# Mutations in a nanobody designed against a KTSC domain-containing protein

The target is a KTSC domain-containing protein from Planctomycetia.

Target sequence: MIGDIDHEVSYEPVASSNVHSIGYRVSDHSLFVWFKNDAGAVTHRVIYYDVPSHVYLGLRTAASKGKFLDANVKKAGFKFSYF

Starting nanobody, numbered sequentially along the chain: EVQLQASGGGLVQAGGSLRLSCAASGRTFSRRFMAWFRQAPGKEREFVTAITWSGTPTSYTDSVKGRFTISRDNAKNTVYLEMNSLKPEDTAVYYCATDEPSKFGTVTDASDYDYWGQGTQVTVSS

All structures and effects on binding described here are predictions from a model, not experimental measurements.

## F33E/F104T/T106W

The first mutant replaces nanobody residues F33 in CDR1 and F104 and T106 in CDR3. Their original contacts are unknown because the starting nanobody cannot be placed reliably on the target. Predicted affinity is lower, and the placement remains uncertain. Losing two aromatic rings may remove useful packing surface, but the mutations cannot be judged separately.

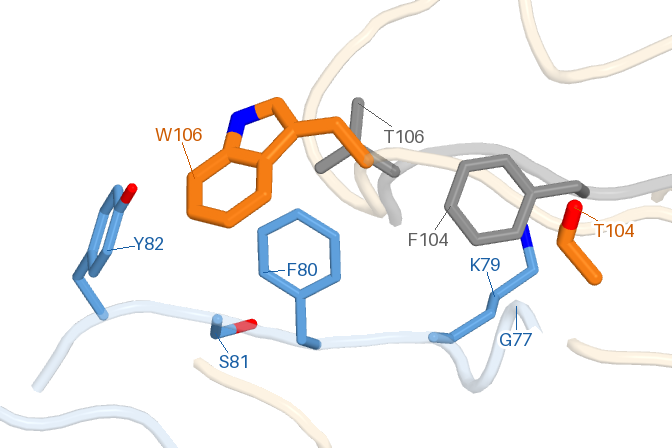
F104T and T106W near target G77 and K79 to Y82, with old side chains overlaid in gray, new ones orange and target residues blue. These views use one predicted model apiece and draw its polar contacts as dashes; the description keeps to bonds found in a majority of the models.

## F33P/T58L/F104R

The same two phenylalanines become proline and arginine, while T58 in CDR2 becomes leucine. This mutant ranks worse than the parent sequence. No dependable binding mode emerges, so a cost from losing the rings remains conjecture.

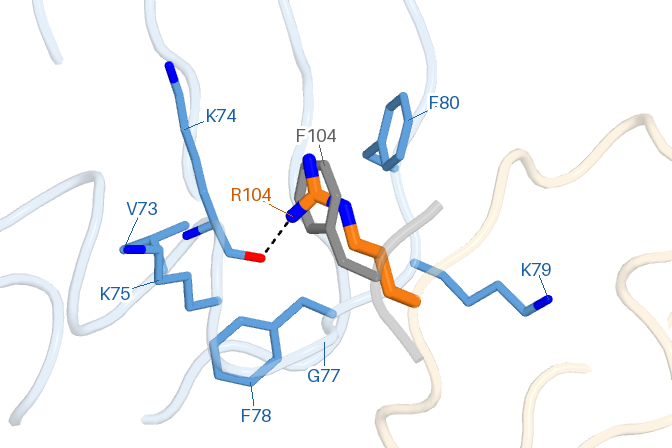
F104R beside target V73 to K75 and G77 to F80.

## F33R

Here F33 alone changes, from an aromatic residue to a flexible cation. The mutant is expected to be a weaker binder. Its contacts are unresolved, but the single mutation suggests that this position prefers the ring to a positive charge.

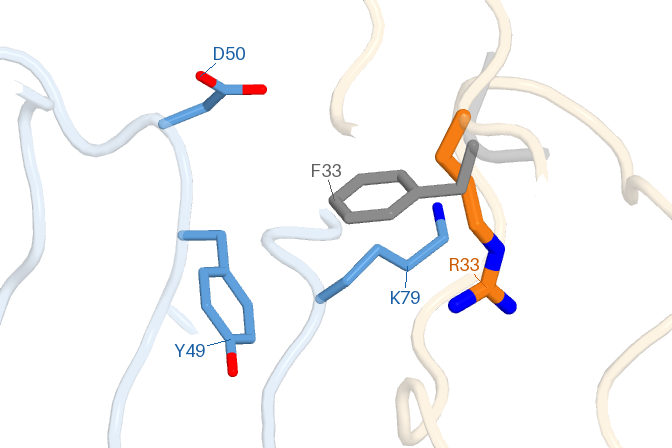
F33R with target Y49, D50 and K79.

## D99Y/T106D

Within CDR3, tyrosine replaces the acid at position 99 and a new acid appears at 106. The pair ranks worse, with no trustworthy structure to explain why.

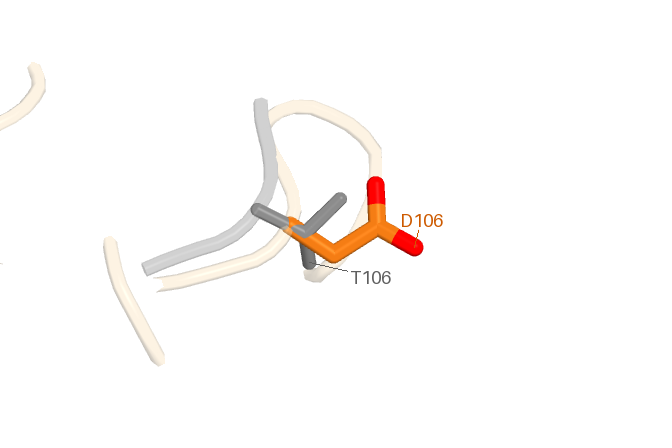
T106D in an overlay of the two nanobodies, with no target residue near enough to draw.

## G105V

G105 in CDR3 acquires a branched side chain. Predicted affinity falls. The complex is still poorly defined, though the loop may need glycine's small size or backbone freedom.

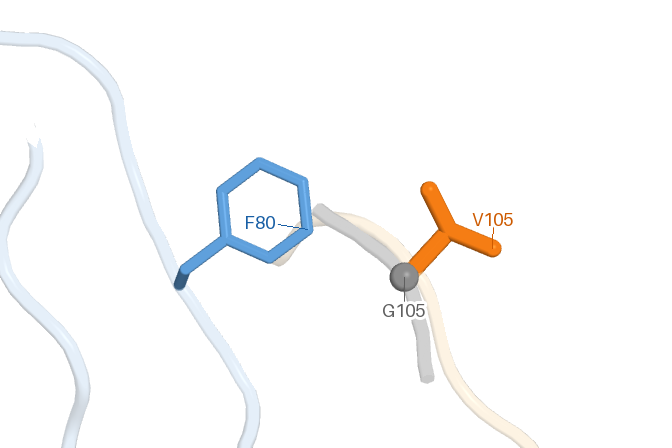
G105V next to target F80.

## F33N/T58N/F104W

Asparagine replaces both F33 and T58, and F104 grows to tryptophan. A weaker binder is expected, again without reliable contacts. Every mutant lacking F33 ranks below the parent sequence, although the other two mutations could be responsible here.

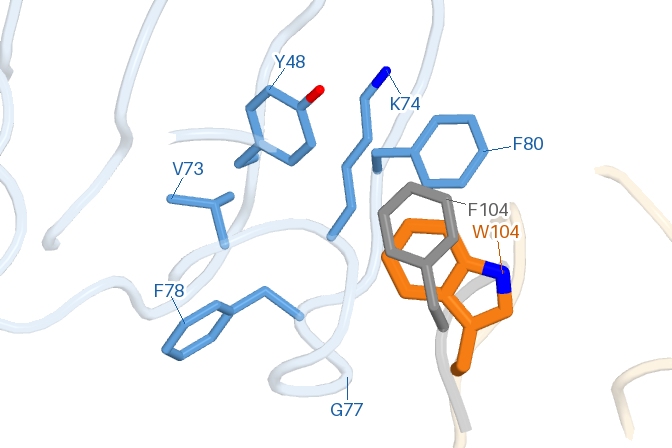
F104W among target Y48, V73, K74, G77, F78 and F80.

## S59N/G105R/V107R

This mutant combines asparagine at CDR2 position 59 with arginines in place of G105 and V107. It ranks worse and has no settled position on the target. Two bulky cations may suit this stretch of CDR3 poorly.

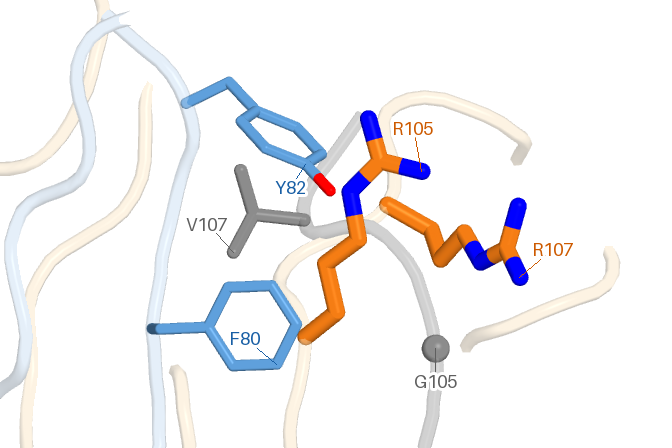
G105R and V107R, overlaid with the old residues, near target F80 and Y82.

## D112S

Serine removes the negative charge of D112 in CDR3. Predicted affinity is essentially unchanged, so the starting nanobody remains the parent sequence. S112 only grazes target K79, consistent with a peripheral role.

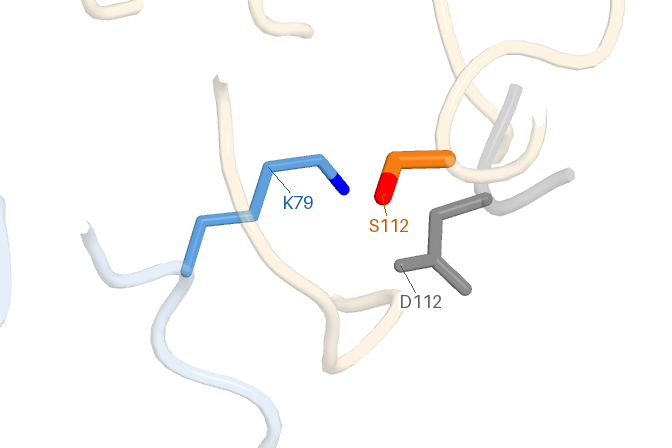
D112S near target K79.

## T52R/E100D

T52 in CDR2 becomes arginine and E100 in CDR3 shortens to aspartate; neither has assignable contacts beforehand. The modelled interface improves, and this mutant becomes the parent sequence.

The nanobody now adopts a defined binding mode. R52 forms salt bridges with target D28 and D50, lies against D28 and Y49, and hydrogen-bonds to S30 and the D28 backbone. The two acids probably outweigh repulsion from nearby target R25. Nanobody D100 hydrogen-bonds through its backbone to target K79. The arginine network is a plausible source of the gain, but neither mutation is tested alone.

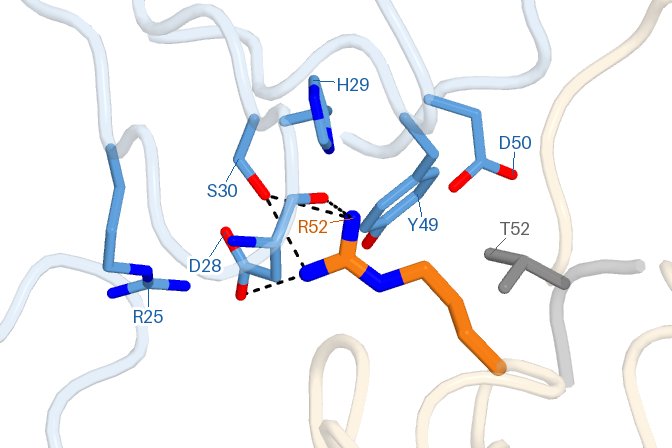
T52R among target R25, D28, H29, S30, Y49 and D50.

## T56L/S59T/T106N

In the parent sequence, T56 of CDR2 rests against target D28, and S59 skims target I5, Y49, S81 and Y82. Nanobody T106 contacts target F80 and hydrogen-bonds to its backbone. With leucine, threonine and asparagine at these respective positions, predicted affinity is higher, and all three are carried forward.

L56 only brushes target D28, T59 lightly touches target I5 and Y49, and N106 stays against target F80 without the hydrogen bond. Elsewhere, nanobody F104 gains packing with target K74 and F80. R52 settles against target D50, moves away from R25 and loses its bond to S30. The mutated residues' own contacts do not explain the gain, which may reflect a repositioning of the loops.

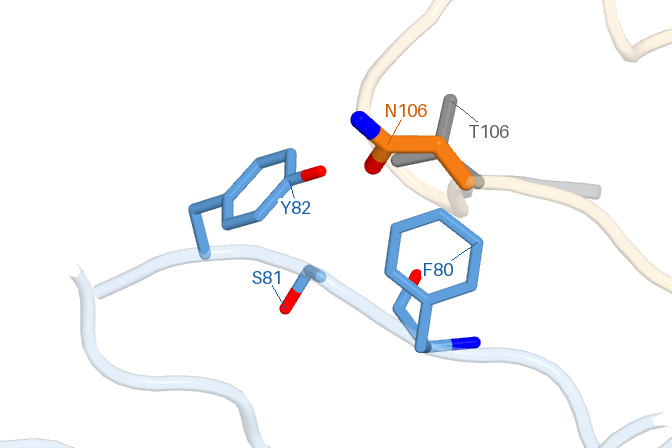
T106N alongside target F80, S81 and Y82.

## D99G

Glycine removes the side chain of D99, which lies against target K79 and forms a salt bridge with it. Predicted affinity drops sharply, and the binding mode becomes uncertain. The likely costs are the loss of a partner for the lysine and a more flexible CDR3.

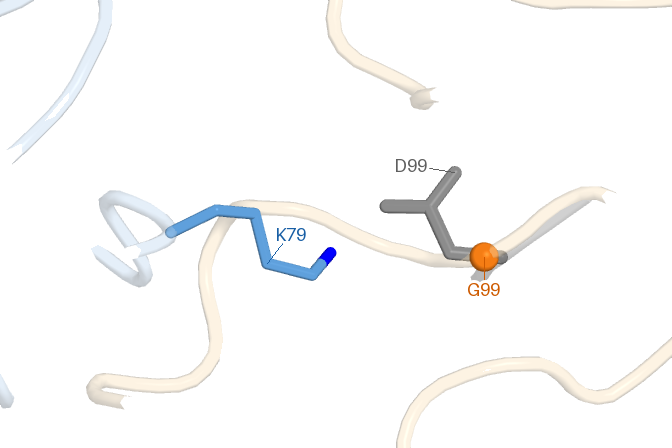
D99G superimposed on the parent complex near target K79.

## G105P

Proline replaces G105, whose backbone hydrogen-bonds to that of target F80, a strand residue. The mutant ranks far worse and can no longer be positioned reliably. Proline lacks an amide hydrogen and restricts the backbone, so it probably disrupts this pairing. Together with the valine result, this suggests a need for glycine itself.

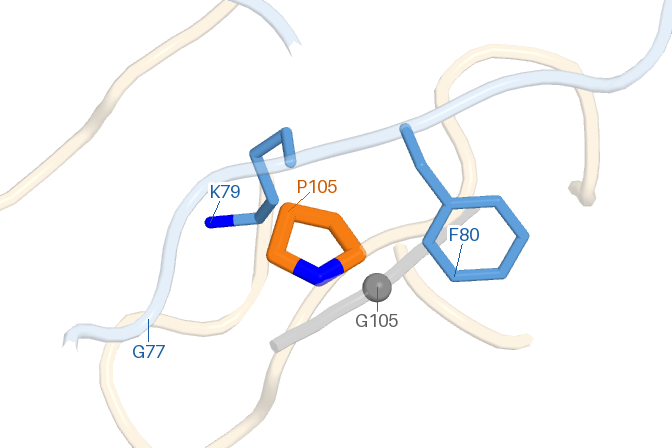
G105P superimposed on the parent complex near target G77, K79 and F80.

## N106F

N106, which sits against target F80, becomes phenylalanine. This is expected to be a much weaker binder, and the parent sequence is retained. No dependable contacts can be assigned, but the ring may be too bulky for the loop to lie along the target strand.

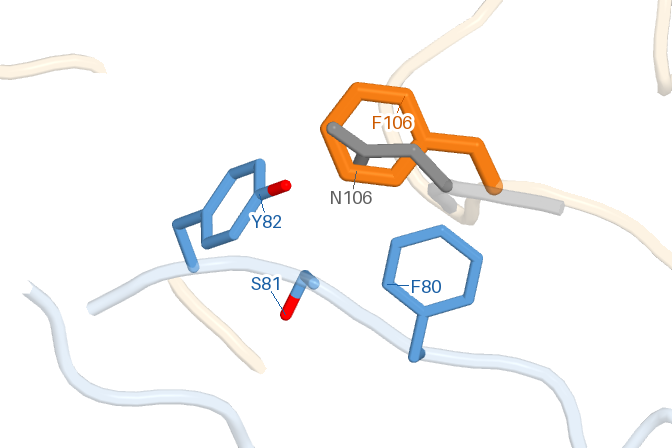
N106F with target F80, S81 and Y82.

## D99Q

A longer, neutral amide replaces D99, the salt-bridge partner of target K79. The mutant ranks better and becomes the parent sequence. Q99 keeps the packing against the lysine and hydrogen-bonds to it. Meanwhile, nanobody R52 regains its bond to target S30, returns toward R25 and loses its packing with D50. Given the glycine result, position 99 appears to need a polar side chain that reaches target K79, but not necessarily a charge.

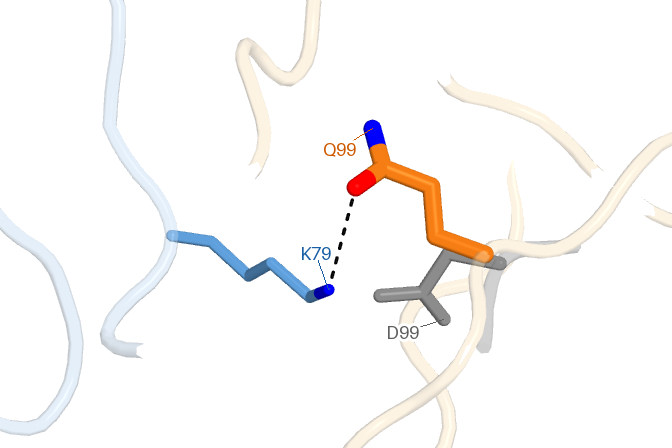
D99Q beside target K79.

## W53P

W53 in CDR2, which makes no persistent contact with the target, becomes proline. Predicted affinity rises, and the mutation is kept. P53 makes only glancing contact with target D50, hardly enough to explain the result. Proline may instead stiffen the loop that presents neighboring R52.

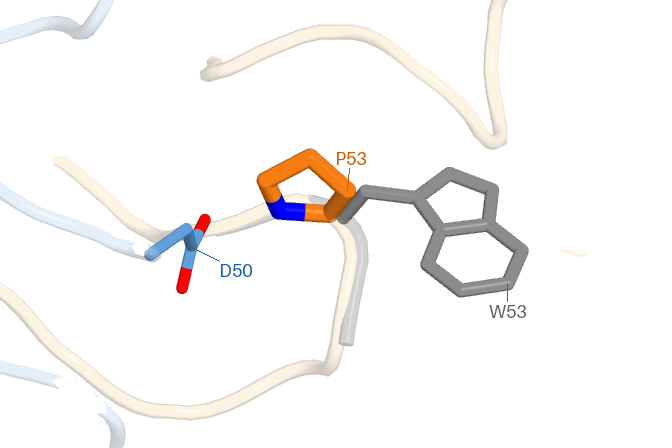
W53P near target D50.

## N106Q

Glutamine lengthens N106, still resting on target F80, by one methylene. The modelled interface deteriorates, so asparagine stays. Q106 contacts target Y82 as well as F80, showing that extra contact need not help. As with phenylalanine, the larger side chain may disturb the seating of CDR3.

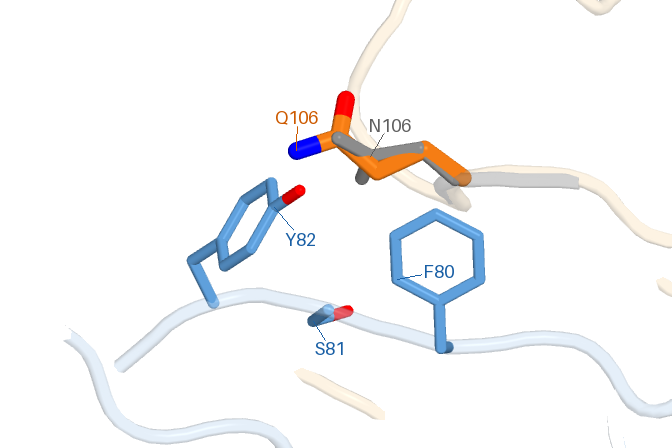
N106Q beside target F80, S81 and Y82.

## Final design and target preferences

The best design carries T52R/W53P/T56L/S59T/D99Q/E100D/T106N. It ranks far better than the starting nanobody, and its interface is predicted with confidence.

Final sequence: EVQLQASGGGLVQAGGSLRLSCAASGRTFSRRFMAWFRQAPGKEREFVTAIRPSGLPTTYTDSVKGRFTISRDNAKNTVYLEMNSLKPEDTAVYYCATQDPSKFGNVTDASDYDYWGQGTQVTVSS

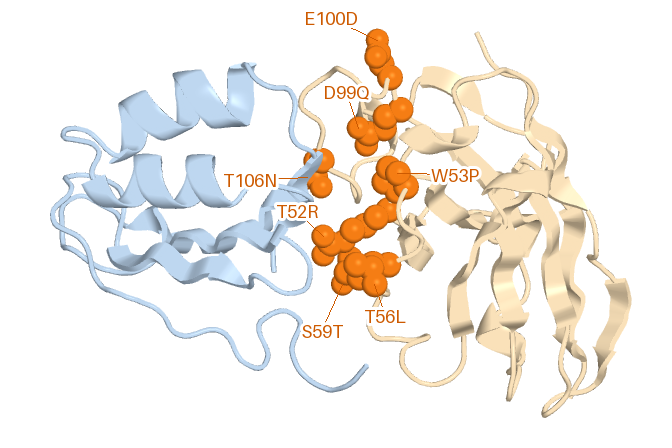
The final complex, with the target pale blue, the nanobody pale orange and mutated side chains as orange spheres.

The predictions favor a binder that engages two neighboring target patches. At target D28, S30, Y49 and D50, they favor an arginine at nanobody position 52, supplying salt bridges and hydrogen bonds, followed by proline at 53. Around it, nanobody L56 lies against target D28, while F33 and T58 cover target Y49.

Along the target strand bearing K79 and F80, they favor a close-fitting CDR3. Nanobody G105 and V107 pair with the target F80 backbone, and the F104 ring rests against target Y48, K74 and F80. Target K79 forms hydrogen bonds with the neutral amide of nanobody Q99 and the backbones of D100 and K103.

The predictions disfavor arginine in place of the ring at nanobody position 33, removal of the side chain at 99, replacement of glycine at 105, and side chains larger than asparagine at 106.